User: The target is an archaeal type II toxin-antitoxin system RelE/ParE family toxin.

Target sequence: MRYKVFLDRKALKNLEDIESDISDSIMNRIIKLKDGFLPDLDIKKLKGYSNHYRLRIGKYRVLFQLQKDHVIIIYAILPRKKAYK

Starting nanobody, numbered sequentially along the chain: EVQLVESGGGLVQPGGSLTLSCAASGFTISTDNMAWYRQAPGKKRELVAGITYDGSTKYMDSVKGRFTISRDNAKNSVYLQMNSLRAEDTAVYYCATLLLLNGGGMAPAFAQLWGQGTLVTVSS

Co-folded model of the target and the binder:
């Protein structure tokens, strides 16, 4: 199953603020979302929202919304510390 | 493993032409924005041309009218037709994937998957 994976402007800005070798690693994991919720992706549904998920990559969380017609919108890429504030 | 492989580079005289090819394996390009970049010695890697998943194109000013990017989703490939080549076109050319931006556009600073590059030398 294939998804279209889009980045919001906030997610793009988050990536721009991350060191390049780390942001490259995050982007490589994001590409795999195009193939769906594969077992090797650490994905969990966020409580309190319908259709919101997080992909865990080391100390970072990729926050995304699953929309109809196989569309994924990545709206934030945040370190763990910000996710707990 | 996912991979992009460029071919078609070589030595060509000023005013000559080359066609670069980029074959994707391990994934399907039909839902990706694709781009060609180049890097000359001692210079930063720069966007040459981009093509969106739905076929819209953009070019850097110095190649507009001389270079044409195209895609063939059935062959899982992207091409760069280079005409009227000049010495300043000498560089290693890279094929790359770009993620889609919500609201449209390209994010050239975040090319994800790169090929190994193909050398184009324009010299008399």
């Amino acid at each position: 199953m294939r998804y279209k994976v889009f980045l919001d402007r906030k997610a793009l800005k988050n990536l721009e603020d991350i060191e390049s070798d780390i942001s490259d690693s995050i982007m490589n994991r994001i590409i795999k979302l195009k193939d769906g919720f594969l077992p090797d992706l650490d994905i969990k549904k966020l409580k309190g929202y319908s259709n919101h998920y997080r992909l865990r990559i080391g100390k970072y969380r990729v926050l995304f919304q699953l929309q109809k017609d196989h569309v994924i919108i990545i709206y934030a890429i945040l370190p763990r510390k910000k996710a707990y504030k | 493993e996912v991979q992009l492989v460029e071919s078609g580079g070589g030595l060509v005289q000023p005013g000559g032409s080359l066609t670069l090819s980029c074959a994707a394996s391990g994934f399907t390009i039909s839902t990706d924005n694709m781009a060609w970049y180049r890097q000359a010695p001692g210079k930063k890697r720069e966007l040459v041309a981009g093509i969106t998943y739905d076929g819209s194109t953009k070019y850097m000013d110095s190649v507009k009218g001389r270079f044409t990017i195209s895609r063939d989703n059935a062959k899982n490939s992207v091409y760069l037709q280079m005409n009227s080549l000049r010495a300043e076109d000498t560089a290693v050319y890279y094929c790359a994937t770009l993620l889609l931006l919500n609201g449209g556009g390209m994010a050239p600073a975040f090319a994800q998957l790169w090929g190994q590059g193909t050398l184009v030398t324009v010299s008399s």

Model: All structures and binding effects discussed here are computed predictions; none are measured.

User: With arginine in place of the binder's Ala107, would it lose grip on the target?

Model: Yes, its predicted grip loosens greatly. Ala107, in CDR3, has no steady target contact, yet with arginine no reliable bound arrangement emerges. A long, charged side chain may not fit here, though the contacts don't establish that.

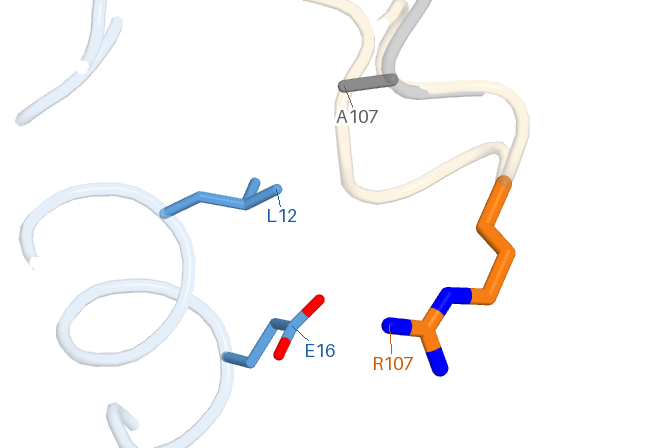
Arginine (orange) in place of Ala107 (gray), overlaid on the earlier pose, with target Leu12 and Glu16 (blue). Throughout, dashed lines are the polar contacts of just the one model drawn; a bond that most other predictions lack is treated as absent in the text.

User: Might glycine in place of Leu100 be expected to make it bind more poorly?

Model: Yes, far poorer binding is expected. This CDR3 leucine rests against target Phe6 and forms a backbone hydrogen bond with target Leu7. Glycine leaves the binding mode uncertain, probably because it removes that packing and loosens the backbone.

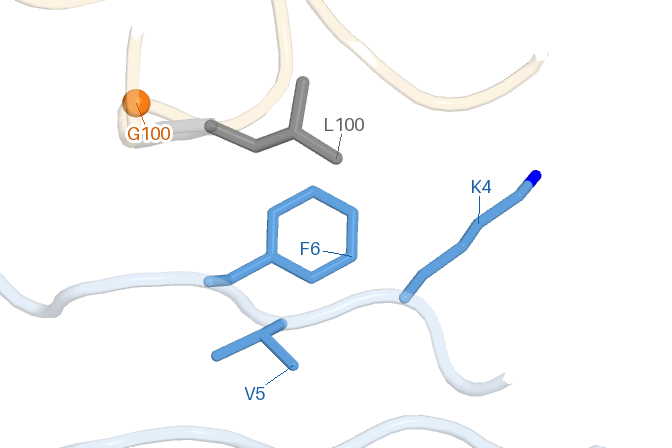
Glycine in place of Leu100, overlaid on the earlier pose, with target Lys4, Val5 and Phe6.

User: Pick the word for binding with glycine in place of Asp32: stronger or weaker?

Model: Much weaker, by prediction. Asp32, in CDR1, forms a salt bridge with target Lys34. With glycine the binder has no convincing placement, suggesting that the charge pair helps anchor it.

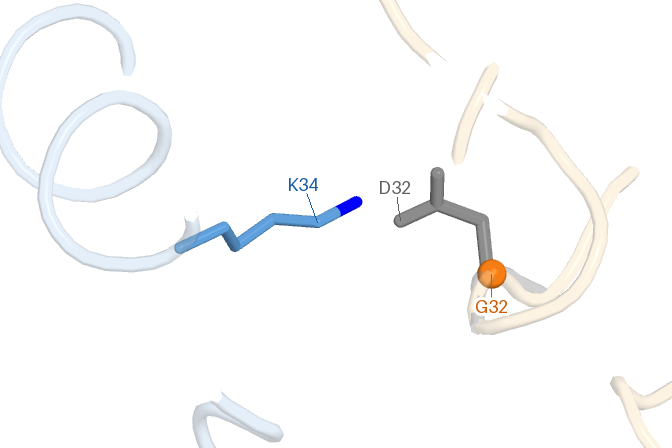
Glycine in place of Asp32, overlaid on the earlier pose, with target Lys34.

User: Is binding lower or higher with tyrosine in place of Gln112?

Model: Higher, as modelled. In CDR3, glutamine only grazes target Met27, whereas tyrosine lies against both Met27 and Ile31 on a target helix. Its ring plausibly covers this nonpolar patch better. The binder also shifts, bringing its Phe110 against target Met27 and its Leu101 against target Arg9. This variant replaces the start as the baseline.

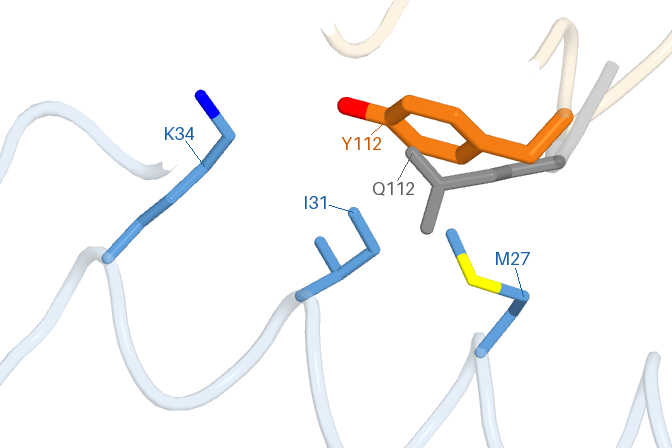
Tyrosine in place of Gln112, with target Met27, Ile31 and Lys34.

User: With phenylalanine in place of Leu100, would that baseline lose grip?

Model: Yes, a large loss is predicted. Leucine packs against target Phe6 and pairs with the target's Leu7 backbone, but phenylalanine yields no dependable complex. Being hydrophobic is apparently not enough; shape seems to matter too.

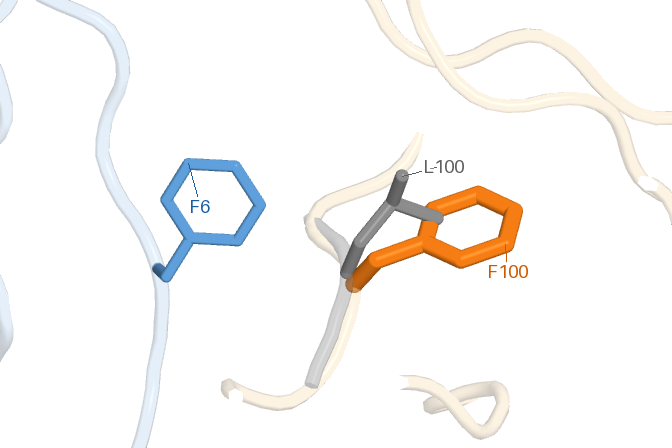
Phenylalanine in place of Leu100, with target Phe6.

User: Might glutamate in place of Thr31 give poorer binding?

Model: No; predicted binding is similar, so the baseline stays. This CDR1 threonine touches and hydrogen-bonds to target Arg2. Glutamate keeps the contact but loses the hydrogen bond, and no salt bridge appears despite the opposite charges.

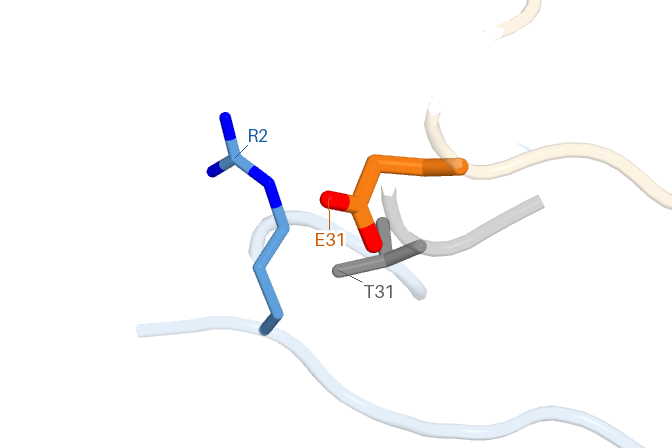
Glutamate in place of Thr31, with target Arg2.

User: Stronger or weaker with aspartate in place of Leu101?

Model: Weaker, the prediction says. This CDR3 leucine sits against target Arg9 and Leu12, while aspartate merely brushes target Phe6 and Leu7. A carboxylate is costly to strip of water and may suit this partly nonpolar spot poorly.

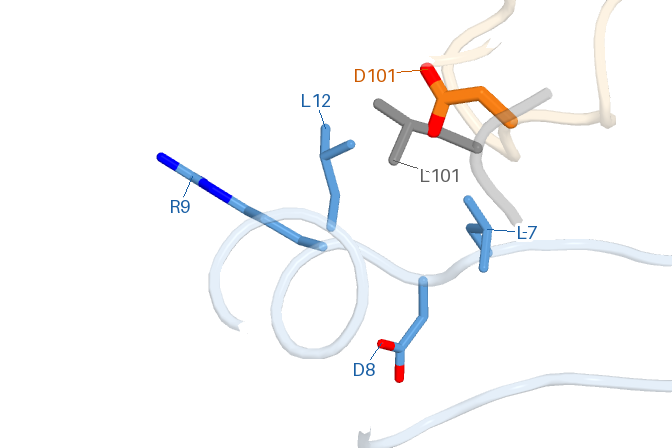
Aspartate in place of Leu101, with target Leu7, Asp8, Arg9 and Leu12.

User: Is binding lower or higher with serine in place of Leu101?

Model: Neither; it is computed to be essentially the same, and leucine stays. Serine also gives up the packing on target Arg9 and Leu12, and binder Asn102 loses its backbone bond to target Leu7. New hydrogen bonds from binder Thr31 to target Lys34 may compensate.

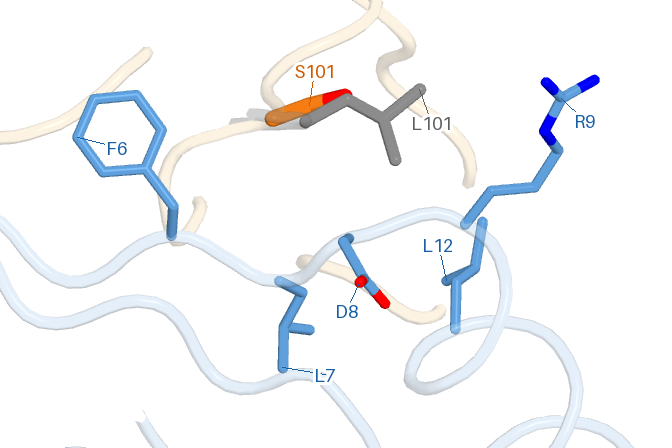
Serine in place of Leu101, with target Phe6, Leu7, Arg9 and Leu12.

User: Would tyrosine in place of Leu100 loosen the grip?

Model: Yes, the modelled grip loosens sharply. Tyrosine keeps both the contact with target Phe6 and the backbone bond to target Leu7. Binder Leu101 comes away from target Arg9, but the contacts don't explain so large a drop.

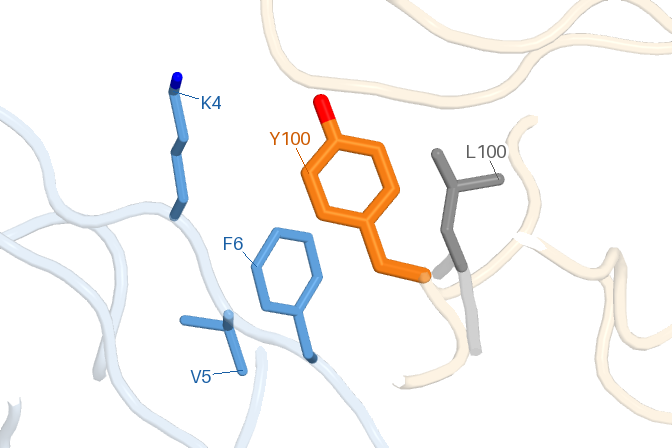
Tyrosine in place of Leu100, with target Lys4, Val5 and Phe6.

User: Might the variant with tryptophan in place of Leu100 bind more poorly?

Model: Yes, much poorer binding is expected. Tryptophan retains leucine's contacts and even reaches target Lys4. Since all three aromatic replacements fare badly, a bulky ring probably sits awkwardly against this target strand.

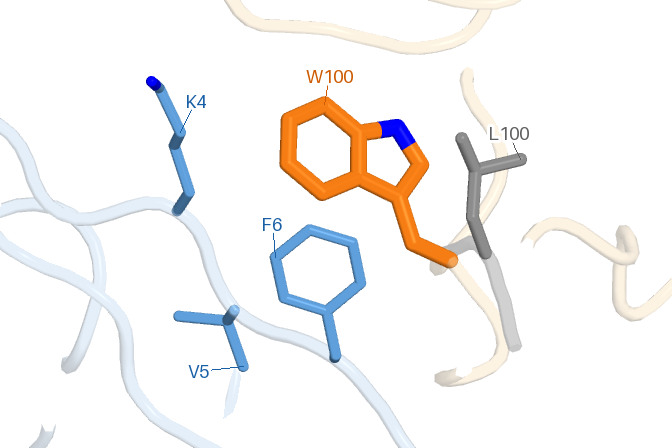
Tryptophan in place of Leu100, with target Lys4, Val5 and Phe6.

User: Which word fits proline in place of Asp32: stronger or weaker?

Model: Weaker, by a wide predicted margin. In the baseline, Asp32 forms salt bridges with both Arg2 and Lys34 of the target. Proline can form neither, and no clear docking position emerges. As with glycine, the lost charge is a likely cause, though both could also disturb the loop.

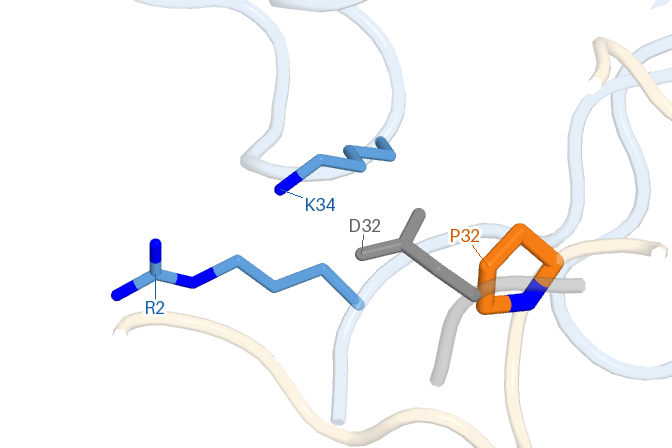
Proline in place of Asp32, with target Arg2 and Lys34.

User: Is binding lower or higher with lysine in place of Phe110?

Model: Neither; the prediction is about level, so phenylalanine stays. In CDR3, its ring contacts target Leu15 and Met27. Lysine keeps both, adds target Glu16 and hydrogen-bonds to target Ser23. Its long carbon chain seems able to stand in for the ring.

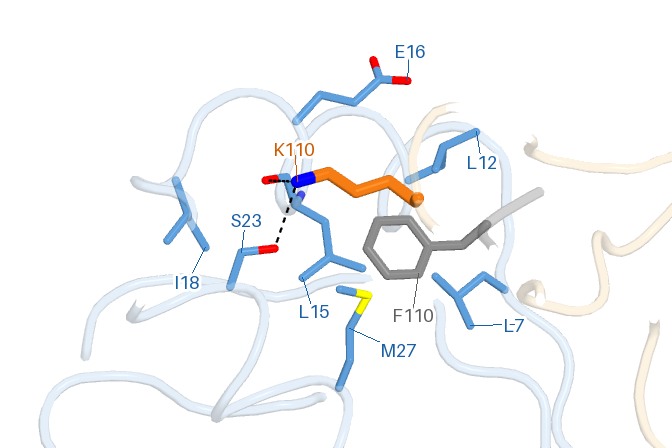
Lysine in place of Phe110, with target Leu15, Glu16, Ser23 and Met27.

User: With threonine in place of Leu101, would the binder lose grip?

Model: Yes, its grip is predicted to loosen. Threonine trades packing on target Arg9 and Leu12 for glancing contact with target Phe6 and Leu7. The binder shifts, and its Asn102 loses the backbone bond to target Leu7. Serine's extra bonds between binder Thr31 and target Lys34 do not appear, which may explain the difference.

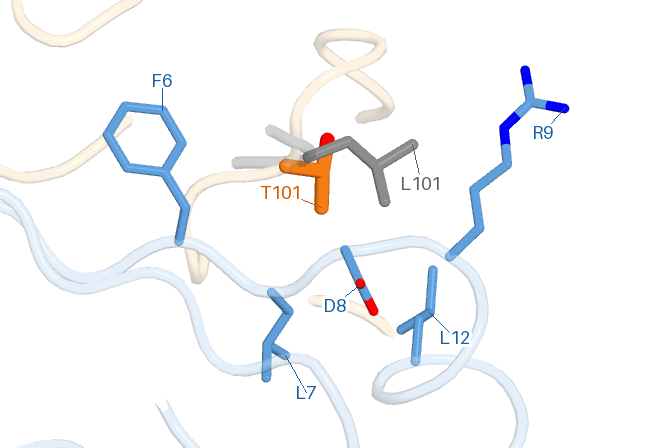
Threonine in place of Leu101, with target Phe6, Leu7, Arg9 and Leu12.

User: Might phenylalanine in place of Leu101 make for poorer binding?

Model: Yes, poorer binding is expected. On the target, the ring keeps Leu12 and exchanges Arg9 for Leu7, while binder Asn102 loses touch with target Ile73. These modest changes don't clearly account for the decline.

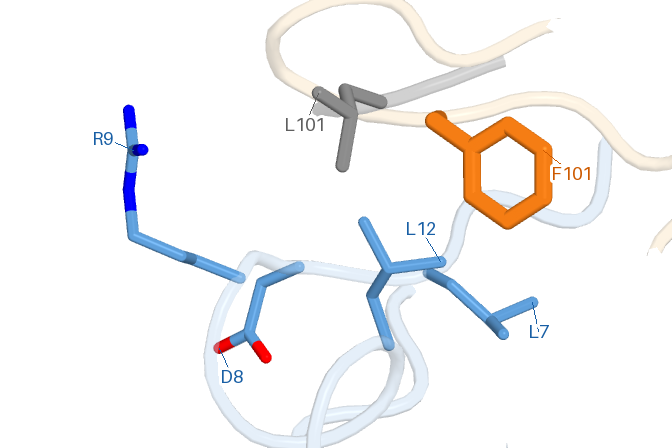
Phenylalanine in place of Leu101, with target Leu7, Asp8, Arg9 and Leu12.

User: Pick one for tryptophan in place of Leu101: stronger or weaker?

Model: Far weaker, as computed. Where leucine fits against target Arg9 and Leu12, tryptophan leaves the binder without a trustworthy placement. Its double ring may simply be too large.

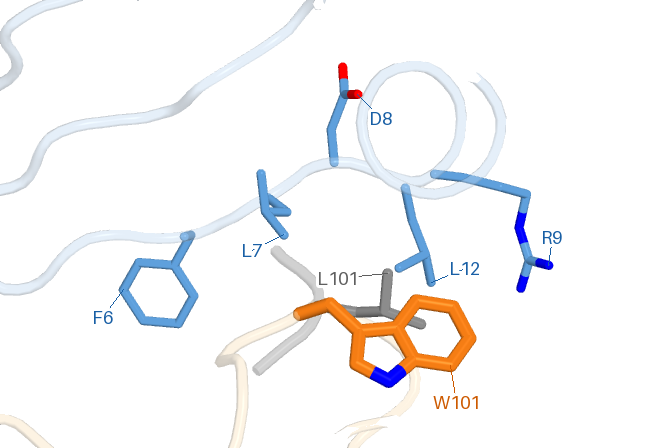
Tryptophan in place of Leu101, with target Phe6, Leu7, Arg9 and Leu12.

User: Is binding lower or higher with tyrosine in place of Leu99?

Model: Lower, by prediction. This CDR3 leucine meets target Val5, Leu7 and Met27. Tyrosine swaps Val5 for target Ile30 and hydrogen-bonds to Met27's backbone, but binder Leu101, Asn102 and Phe110 each lose a contact. Accommodating the ring may unsettle the rest of the loop.

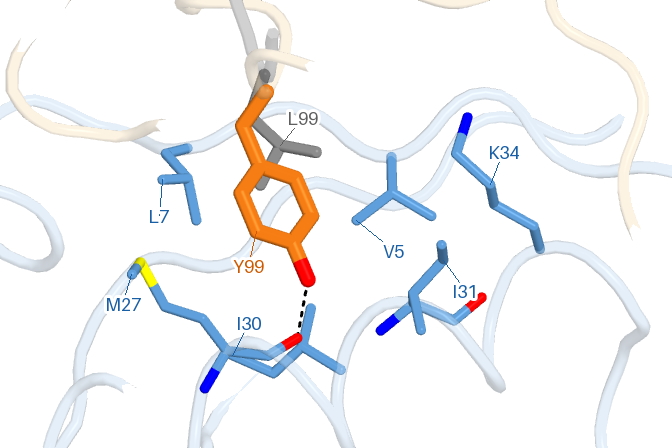
Tyrosine in place of Leu99, with target Val5, Leu7, Met27 and Ile30.

User: Would arginine in place of Ala109 cost the binder grip?

Model: No, its predicted grip tightens greatly, and this step sets the new baseline. In CDR3, alanine rests on target Leu7, whereas arginine only skims target Ser20 and Ser23. Elsewhere, binder Thr31, Tyr53 and Leu100 gain contact with target Lys4, Phe6 and Val5 respectively, while a few other contacts lapse. Better seating along that strand, or attraction to nearby target Asp24, might contribute, but arginine's own contacts don't explain the gain.

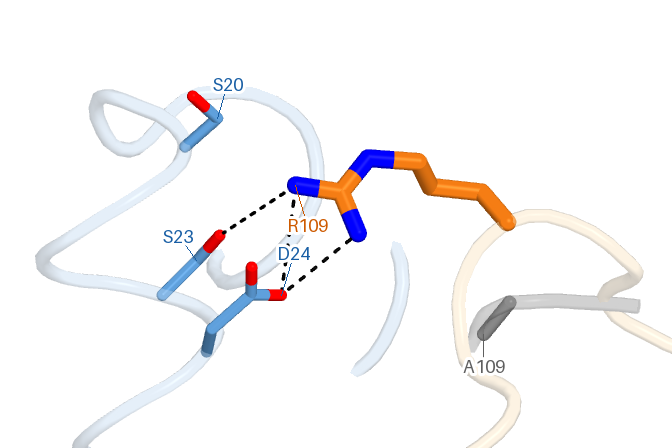
Arginine in place of Ala109, with the old binder overlaid on the new pose beside target Ser20, Ser23 and Asp24.

User: Might proline in place of Leu99 be expected to weaken binding?

Model: No; better binding is predicted, and this edit joins the baseline. Proline keeps leucine's contacts with target Leu7 and Met27, and binder Leu101 now reaches that Leu7 too. Its compact ring may steady CDR3 in a useful shape while still offering a nonpolar surface.

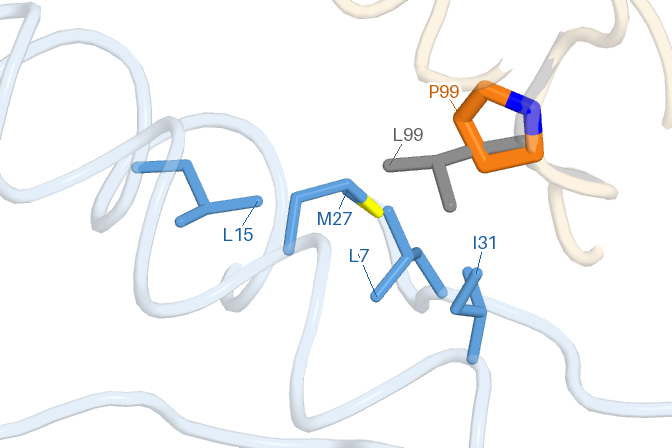
Proline in place of Leu99, with target Leu7, Leu15, Met27 and Ile31.

User: Stronger or weaker with arginine in place of Asn102?

Model: Neither; modelled binding is about equal, so asparagine stays. At this CDR3 position, both residues pair with the backbone of target Leu7 and lie against target Asp8. Arginine loses the hydrogen bond to Asp8 but gains contact with target Ile73, perhaps an even trade.

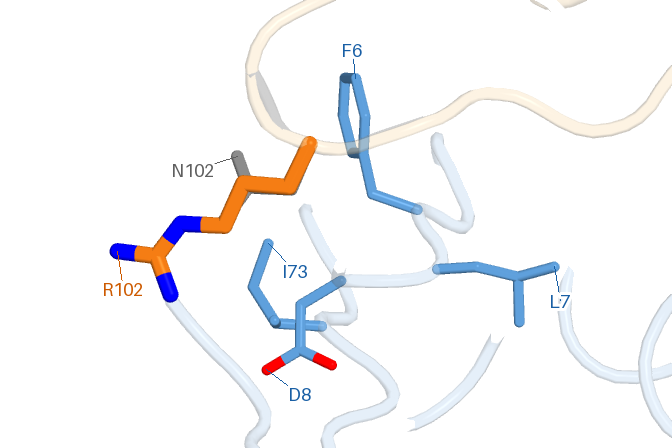
Arginine in place of Asn102, with target Phe6, Leu7, Asp8 and Ile73.

User: Which design ranks best overall?

Model: The one with tyrosine in place of Gln112, arginine in place of Ala109 and proline in place of Leu99. It is predicted to bind far better than the start, with a confidently modelled interface.

Its sequence: EVQLVESGGGLVQPGGSLTLSCAASGFTISTDNMAWYRQAPGKKRELVAGITYDGSTKYMDSVKGRFTISRDNAKNSVYLQMNSLRAEDTAVYYCATLPLLNGGGMAPRFAYLWGQGTLVTVSS

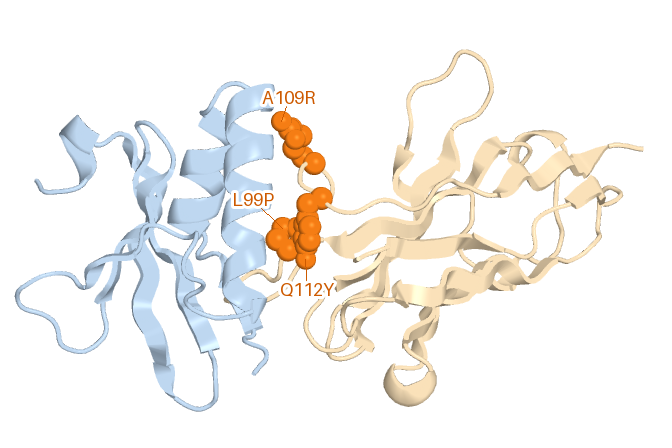
The final complex, with the target pale blue, the binder pale orange and side chains that differ from the start as orange spheres.

User: What does this target want from a binder?

Model: The predictions favor a CDR3 that pairs with the backbone of target Leu7 through binder positions 100 and 102, with leucine at 100 against target Phe6. They favor nonpolar cover nearby: a compact proline at 99 against target Leu7 and Met27, and tyrosine at 112 over target Met27 and Ile31. In CDR1, aspartate at 32 supplies a salt bridge to target Lys34. Arginine at binder position 109 is strongly favored, for uncertain reasons.

There is some latitude elsewhere in the binder: leucine or serine at 101, phenylalanine or lysine at 110, threonine or glutamate at 31, and asparagine or arginine at 102 rank alike when swapped singly. The predictions argue against glycine or aromatic rings at 100, glycine or proline at 32, arginine at 107, tyrosine at 99, and aspartate, threonine, phenylalanine or especially tryptophan at 101.